# Nanobody variants against a Cry22Aa Ig-like domain-containing protein

The target is the pesticidal crystal protein Cry22Aa Ig-like domain-containing protein from Bacteroidota.

Target sequence: MKNVKYLLLTLMAVTLLISACKKDDNADKAKPFIEVLGYDPVYTALGLPYIDAGALAWDITATGDTVDITSRLVTQNNVDTQVAGTYEVTYNVTDEAGNAADERKRQVKVVIGK

Starting nanobody, numbered sequentially: EVQLVESGGGLVQPGGSLRLSCAASGFTFRRYVMSWVRQAPGKGLEWVATINPQGSEKYYVDSVKGRFTISRDNAKKSLYLQMNSLRAEDTAVYYCARPDNWEGGVTFLLIFDHRGQGTLVTVSS

Predicted starting complex, target first:
């Protein structure tokens, strides 16, 4: 419980600091970022459907505002639940100005049983 | 902490309709895949339907395709199941569930830390 509280406070503090720093920096040069939803890693059983939780994508405007650009998100999901193994789902986004976010990934493990 | 509360069950004749609701609290609902599962009397749990966080992808067990519709309202932290053309074999207790990191729609039965108390649907003449 204590570690969860500190993690949540740290995440909130980091988010606020990142926003403040980006407002002080030239926001036109800020690259977008990706928020992966759900769990990572995630497990699924052989032969069952895999449903990806997805991701959200965010841009920083010249004025420092955060804008949802999830409509620009490109997802590669080649998970084959008929073949046991470890797969990656990847997420990429480029804003209208041409700045690319760091690629984000989700590890998906198709396992026998459970 | 995490709470899922199902409602909307009842007694209905074959061919009838019901709409189930699930109120979620204690977690960031909009970030998670959500599922409906059911348990017929004397049987194990059966996966029914799953919806992604944004509501854009929906999956169903074959026996309910074309009859049931899963939906969600992230602002109200609510999950729904519209059940049409009900059959006797749909009689079950229906549970709203947040799968753990064992996602795949039907595999979280032995590890279901996050489901409600259920709502009973009885389809009978």
């Amino acid at each position: 419980m204590k570690n969860v509280k500190y993690l949540l406070l740290t995440l909130m503090a980091v988010t606020l600091l990142i926003s403040a720093c980006k407002k002080d920096d030239n926001a036109d040069k800020a690259k977008p970022f990706i928020e992966v939803l759900g769990y990572d890693p995630v497990y699924t059983a052989l032969g069952l459907p895999y449903i990806d939780a997805g991701a959200l994508a965010w841009d920083i405007t010249a004025t420092g505002d955060t804008v949802d650009i999830t409509s620009r998100l490109v997802t590669q999901n080649n998970v084959d639940t008929q073949v046991a193994g470890t797969y990656e789902v990847t997420y990429n986004v480029t804003d209208e100005a041409g700045n690319a976010a760091d690629e984000r990934k989700r590890q998906v493990k198709v396992v026998i049983g459970k | 902490e995490v709470q899922l509360v199902e409602s909307g069950g009842g007694l209905v004749q074959p061919g009838g309709s019901l709409r189930l609701s699930c109120a979620a609290s204690g977690f960031t609902f909009r970030r998670y895949v959500m599922s409906w599962v059911r348990q017929a009397p004397g049987k194990g749990l059966e996966w029914v339907a799953t919806i992604n966080p944004q509501g854009s992808e929906k999956y169903y067990v074959d026996s309910v395709k074309g009859r049931f519709t899963i939906s969600r309202d992230n602002a109200k932290k609510s999950l729904y199941l519209q059940m049409n053309s009900l059959r006797a074999e749909d009689t079950a207790v229906y549970y709203c569930a947040r799968p753990d990191n064992w996602e795949g729609g039907v595999t979280f039965l032995l590890i279901f830390d996050h489901r409600g108390q259920g709502t009973l649907v009885t389809v009978s003449s």

All structures and effects on binding are computational predictions, not measurements.

## 1. p.Lys58Ile

Binder Lys58, in CDR2, has no stable contact with the target. With isoleucine here, the nanobody is predicted to bind better, and this variant becomes the working design.

Ile58 makes no lasting contact either, so the benefit is probably indirect. Binder Asn52 gains a hydrogen bond to the target's Asp52 backbone, while binder Arg31 and Trp102 lose some packing.

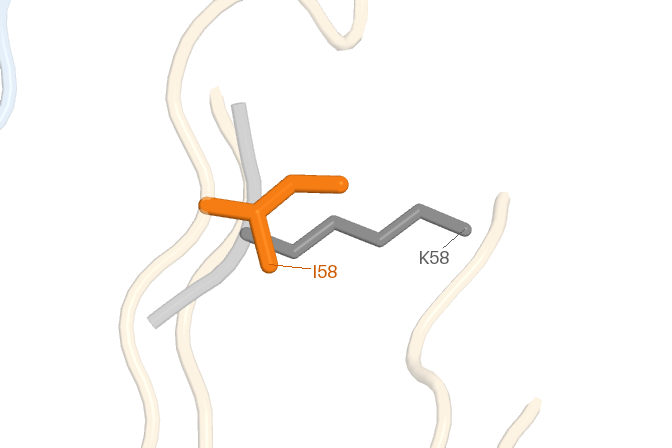
The p.Lys58Ile site, with the old side chain gray and the new one orange; target residues, blue in other close-ups, are too distant to appear. Dashes in these pictures mark polar contacts in a single prediction; some don't hold up in repeat predictions, and the text doesn't count them.

## 2. p.Pro53Leu

In CDR2, binder Pro53 rests against target Leu37 and Ala53. The predicted effect of leucine is strongly negative. No reliable binding pose emerges, but one possibility is that this spot needs proline's compact, rigid ring.

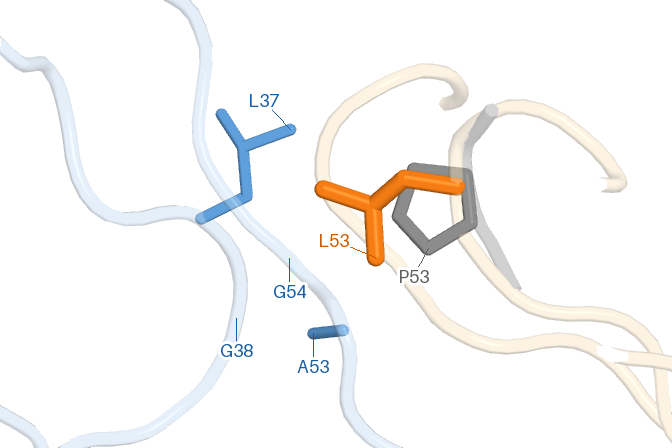
The p.Pro53Leu edit, overlaid on the earlier pose beside target Leu37 and Ala53.

## 3. p.Pro53Tyr

Tyrosine replaces the same proline beside target Leu37 and Ala53. This variant is predicted to bind far worse and cannot be placed with confidence. Both replacements are larger and free the backbone, so either crowding or flexibility could be responsible.

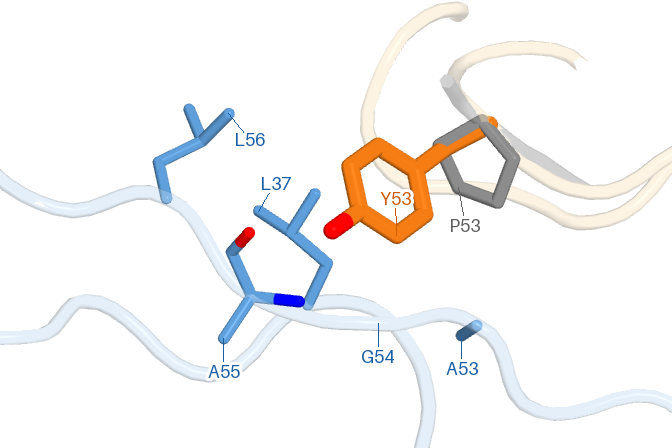
The p.Pro53Tyr edit, overlaid on the earlier pose near target Leu37, Ala53 and Leu56.

## 4. p.Pro99Leu/p.Gly105Phe

In CDR3, binder Pro99 grazes target Tyr39, and binder Gly105 shares a backbone hydrogen bond with target Lys114. Together, the edits are predicted to diminish binding.

Leu99 remains a marginal contact, and Phe105 loses the bond without finding a new partner. Binder Asn52 and Glu103 also lose contacts. The loop may be reshaped, though neither edit can be blamed alone.

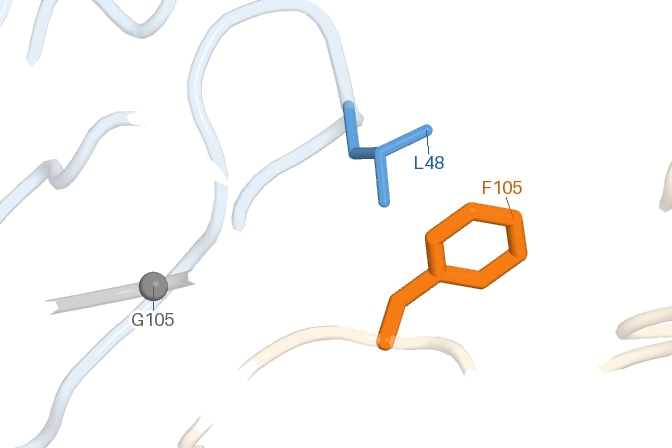
The p.Gly105Phe edit near target Leu48, with the old binder overlaid on the new pose.

## 5. p.Asn101Tyr

Binder Asn101, in CDR3, lies against target Tyr39 and hydrogen-bonds to the backbone of target Pro41 and Tyr43. Tyrosine is predicted to diminish binding sharply.

The ring trades those contacts for packing against target Tyr43, and binder Asn52 loses its hydrogen bond. A small amide can probably approach the target backbone in a way that a bulky ring cannot.

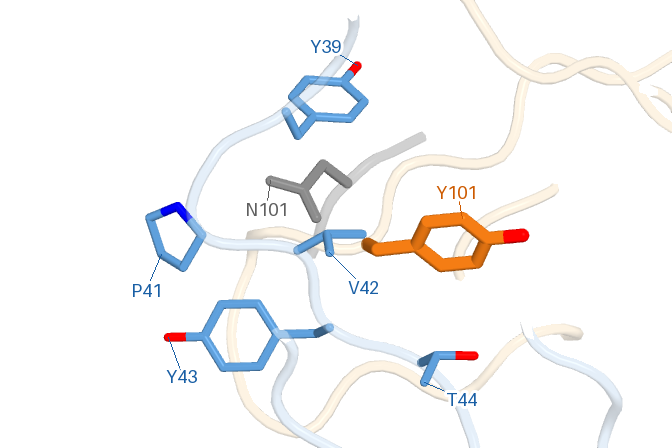
The p.Asn101Tyr edit beside target Tyr39, Pro41 and Tyr43.

## 6. p.Arg31Phe

Binder Arg31, in CDR1, forms a salt bridge with target Glu35, touches target Leu37 and hydrogen-bonds to the backbone of target Val36 and Gly38. The phenylalanine variant is predicted to bind worse.

Phe31 packs against target Glu35 and Leu37 and keeps the backbone-to-backbone bond with target Gly38. Its ring has neither a charge nor a donor, and the lost salt bridge and side-chain hydrogen bond likely explain the decline.

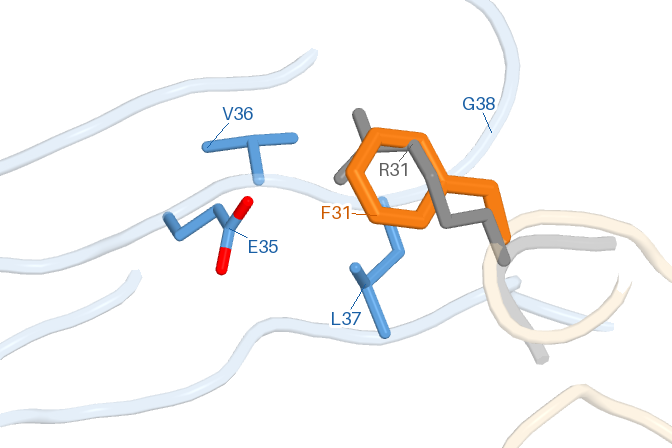
The p.Arg31Phe edit alongside target Glu35 through Gly38.

## 7. p.Asn52Tyr

In CDR2, binder Asn52 hydrogen-bonds to the target's Asp52 backbone. Tyrosine leaves predicted binding about the same and is not kept.

The pose shifts, with the ring lying across target Ile51, Asp52 and Ala53, while binder Val33 and Thr50 lose their packing on that stretch. Gains and losses appear to cancel.

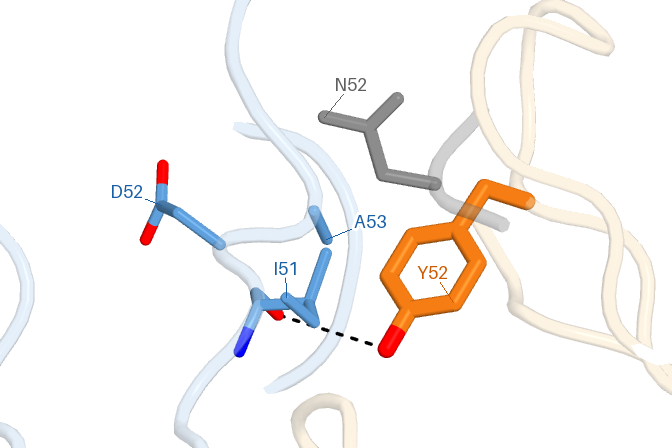
The p.Asn52Tyr edit with target Ile51, Asp52 and Ala53.

## 8. p.Arg30Ser

Binder Arg30, in CDR1, only brushes target Glu35, Leu37 and Leu56. For serine, the predicted effect is negative.

Ser30 retains just a glancing contact with target Leu37. Such faint contacts explain little, although removing a positive charge near target Glu35 may matter.

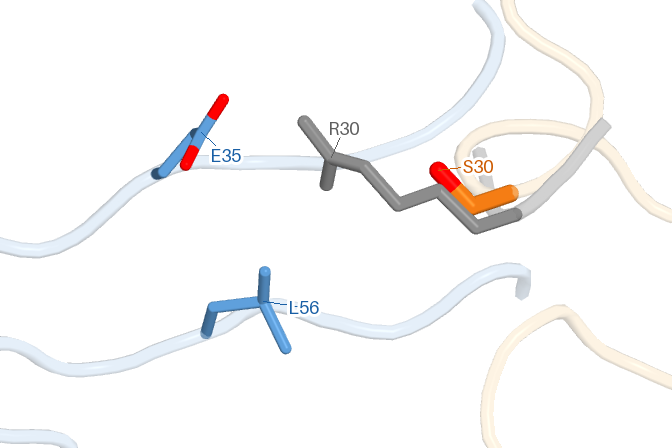
The p.Arg30Ser edit near target Glu35 and Leu56.

## 9. p.Tyr32Pro

The ring of binder Tyr32, in CDR1, sits against target Tyr39. Proline is predicted to diminish binding.

Pro32 has no persistent target contact, and binder Glu103 stops packing against target Tyr43. Losing the aromatic pairing is a likely cost, and proline may also distort the loop.

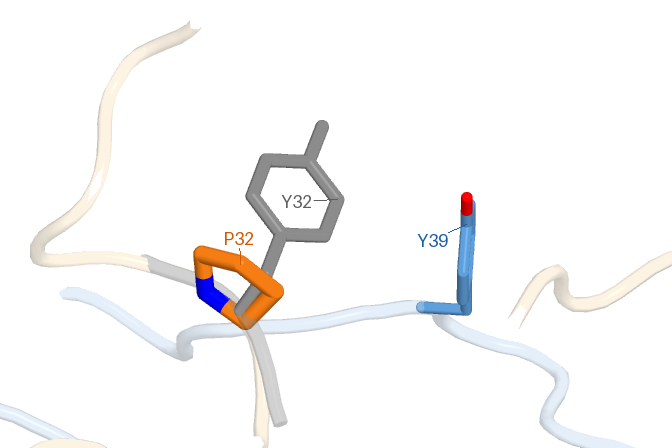
The p.Tyr32Pro edit beside target Tyr39.

## 10. p.Glu57Gln/p.Glu103Tyr

Binder Glu57, in CDR2, hydrogen-bonds to the target's Asp52 backbone, while binder Glu103, in CDR3, leans on target Tyr43. The pair of edits is predicted to boost binding, and both enter the working design.

Gln57 keeps its bond and adds packing against target Ile51. Tyr103 meets target Val42 and uses its backbone to hydrogen-bond with target Tyr43 and Thr44. Binder Asn101 and Trp102 also gain packing against target Tyr43. Fuller packing may help, as may removing two negative charges facing an acidic target, but the edits' contributions cannot be separated.

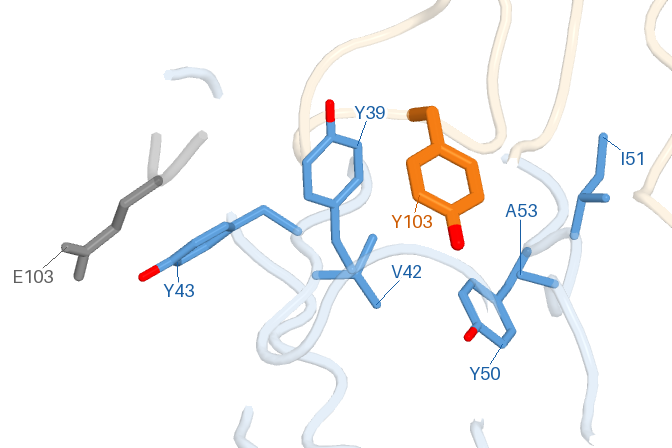
The p.Glu103Tyr edit near target Val42, Tyr43 and Tyr50, with the old binder overlaid on the new pose.

## 11. p.Gly104Met

Binder Gly104, in CDR3, skims target Thr44, Leu48 and Pro49. Methionine has a roughly neutral predicted effect, so glycine stays.

Met104 reaches target Tyr39 and Val42. This gain may be offset as binder Trp102 loses its packing against target Val111 and binder Tyr103 its bond to target Thr44.

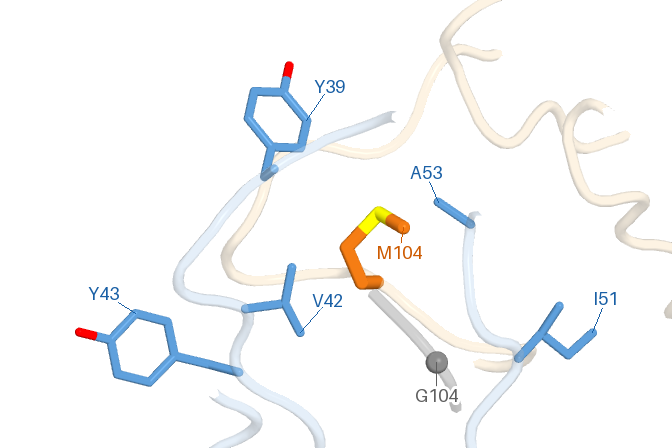
The p.Gly104Met edit near target Tyr39 and Val42, with the old binder overlaid on the new pose.

## 12. p.Arg98Met

At the base of CDR3, binder Arg98 makes only slight contact with target Tyr39. Predicted binding is essentially unchanged with methionine, which is not adopted. Met98 touches the same residue just as lightly, suggesting that the charge matters little.

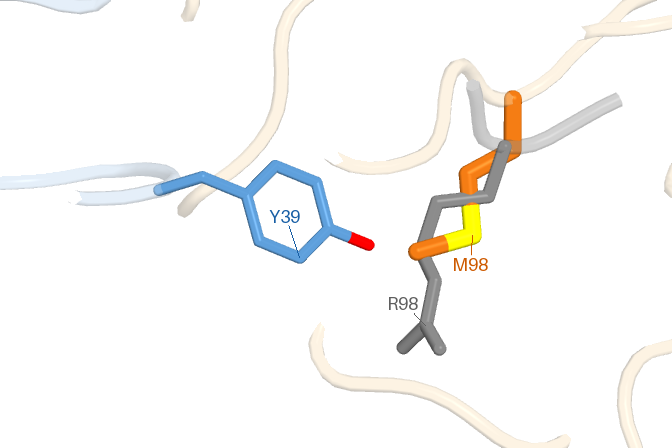
The p.Arg98Met edit near target Tyr39.

## 13. p.Gln54His

Binder Gln54, in CDR2, rests on target Leu56. With histidine, the nanobody is predicted to bind worse.

His54 preserves that packing and adds a hydrogen bond to the target's Ala55 backbone, while binder Tyr103 loses its bond to target Thr44. These contacts do not clearly explain the decline.

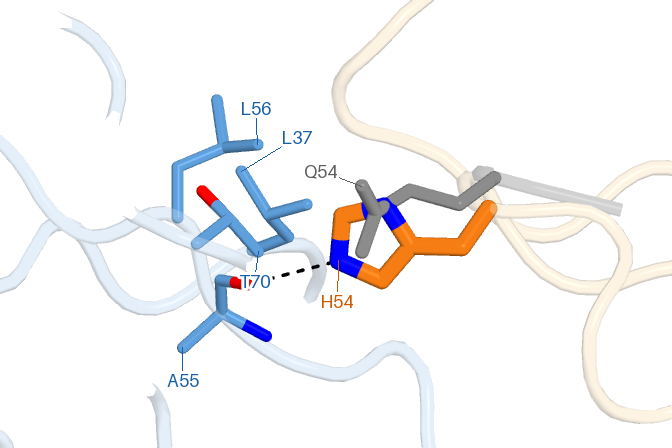
The p.Gln54His edit among target Leu37, Ala55, Leu56 and Thr70.

## 14. p.Arg31His/p.Asn101Tyr

Binder Arg31 engages target Glu35 through Gly38, and binder Asn101 now sits against target Tyr39 and Tyr43. The combined predicted effect is strongly negative.

In a shifted pose, His31 retains only target Leu37 and Gly38, while Tyr101 meets target Val42 and Tyr43. Binder positions 30 and 31 both lose salt bridges to target Glu35. Tyr101 alone is very costly in variant 5, so histidine's share is uncertain.

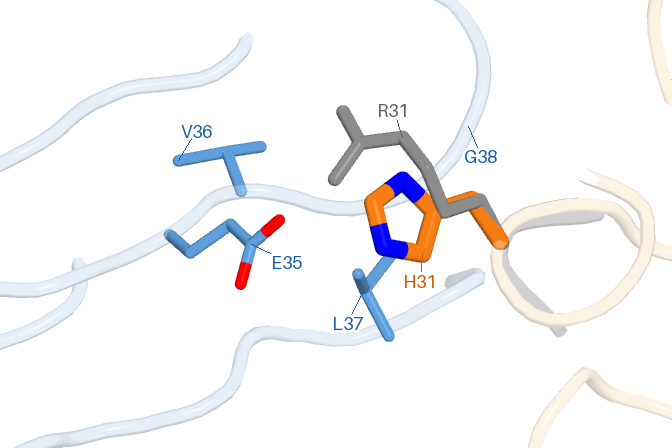
The p.Arg31His edit alongside target Glu35 through Gly38.

## 15. p.Arg98Gly

This edit removes the side chain of binder Arg98, a residue that grazes target Tyr39. The predicted effect is positive, and glycine joins the working design.

Gly98 has no stable target contact, but neighbouring Pro99 now settles against target Tyr39. Binder Tyr103 loses its bond to target Thr44. Since uncharged methionine makes little difference, the benefit probably comes from extra room or backbone freedom.

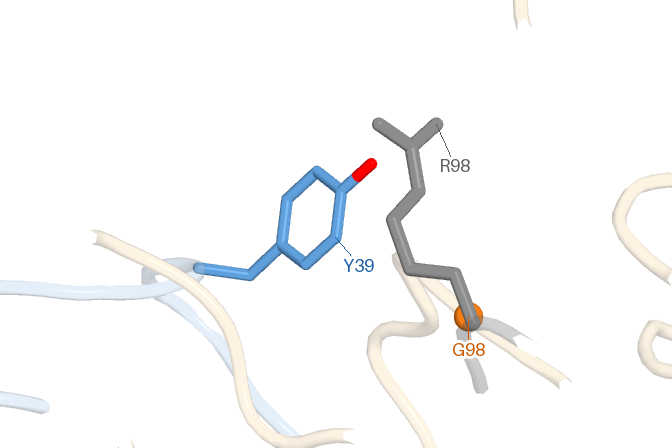
The p.Arg98Gly edit near target Tyr39.

## 16. p.Pro99Ile

Isoleucine replaces binder Pro99, which now lies against target Tyr39. The variant is predicted to bind far worse and is set aside. There is no dependable pose to inspect, but proline may be holding CDR3 in a suitable shape, consistent with the decline in variant 4.

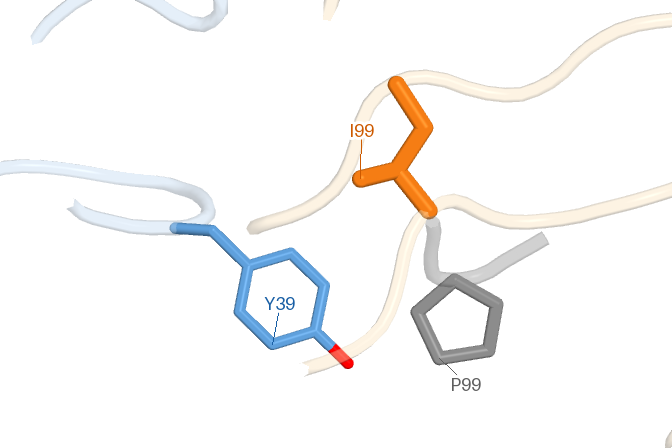
The p.Pro99Ile edit, overlaid on the earlier pose beside target Tyr39.

## The final design and what the target favors

The best design is variant 15, carrying p.Glu57Gln/p.Lys58Ile/p.Arg98Gly/p.Glu103Tyr. It is predicted to bind far better than the starting nanobody, with a confidently modelled interface.

Final sequence: EVQLVESGGGLVQPGGSLRLSCAASGFTFRRYVMSWVRQAPGKGLEWVATINPQGSQIYYVDSVKGRFTISRDNAKKSLYLQMNSLRAEDTAVYYCAGPDNWYGGVTFLLIFDHRGQGTLVTVSS

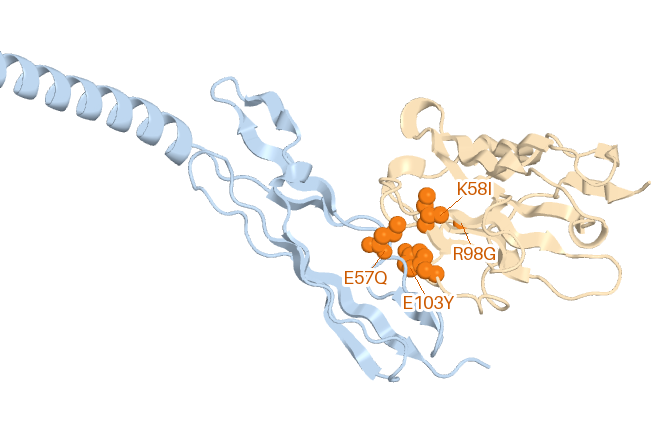
The final complex, with the target pale blue, the binder pale orange and side chains that differ from the start as orange spheres.

In CDR1, the predictions favor arginines at 30 and 31, both forming salt bridges with target Glu35, and aromatic Tyr32 against target Tyr39. In CDR2, they favor compact Pro53 against target Leu37 and Ala53, and glutamine over histidine at 54. Isoleucine is preferred to lysine at 58, despite making no stable contact.

In CDR3, they favor glycine at 98, proline at 99 and a small amide at 101, beside target Tyr39 and Tyr43. Binder Gln57 and Tyr103 are preferred as a pair to two glutamates, and in the final model they rest against target Ile51 and Tyr50, respectively.

The predictions argue against replacing the binder's prolines at 53 and 99, removing the CDR1 charges or its tyrosine, and putting a bulky ring at 101. Added bulk at 52 or 104 brings no predicted gain, apparently because the new packing displaces existing contacts.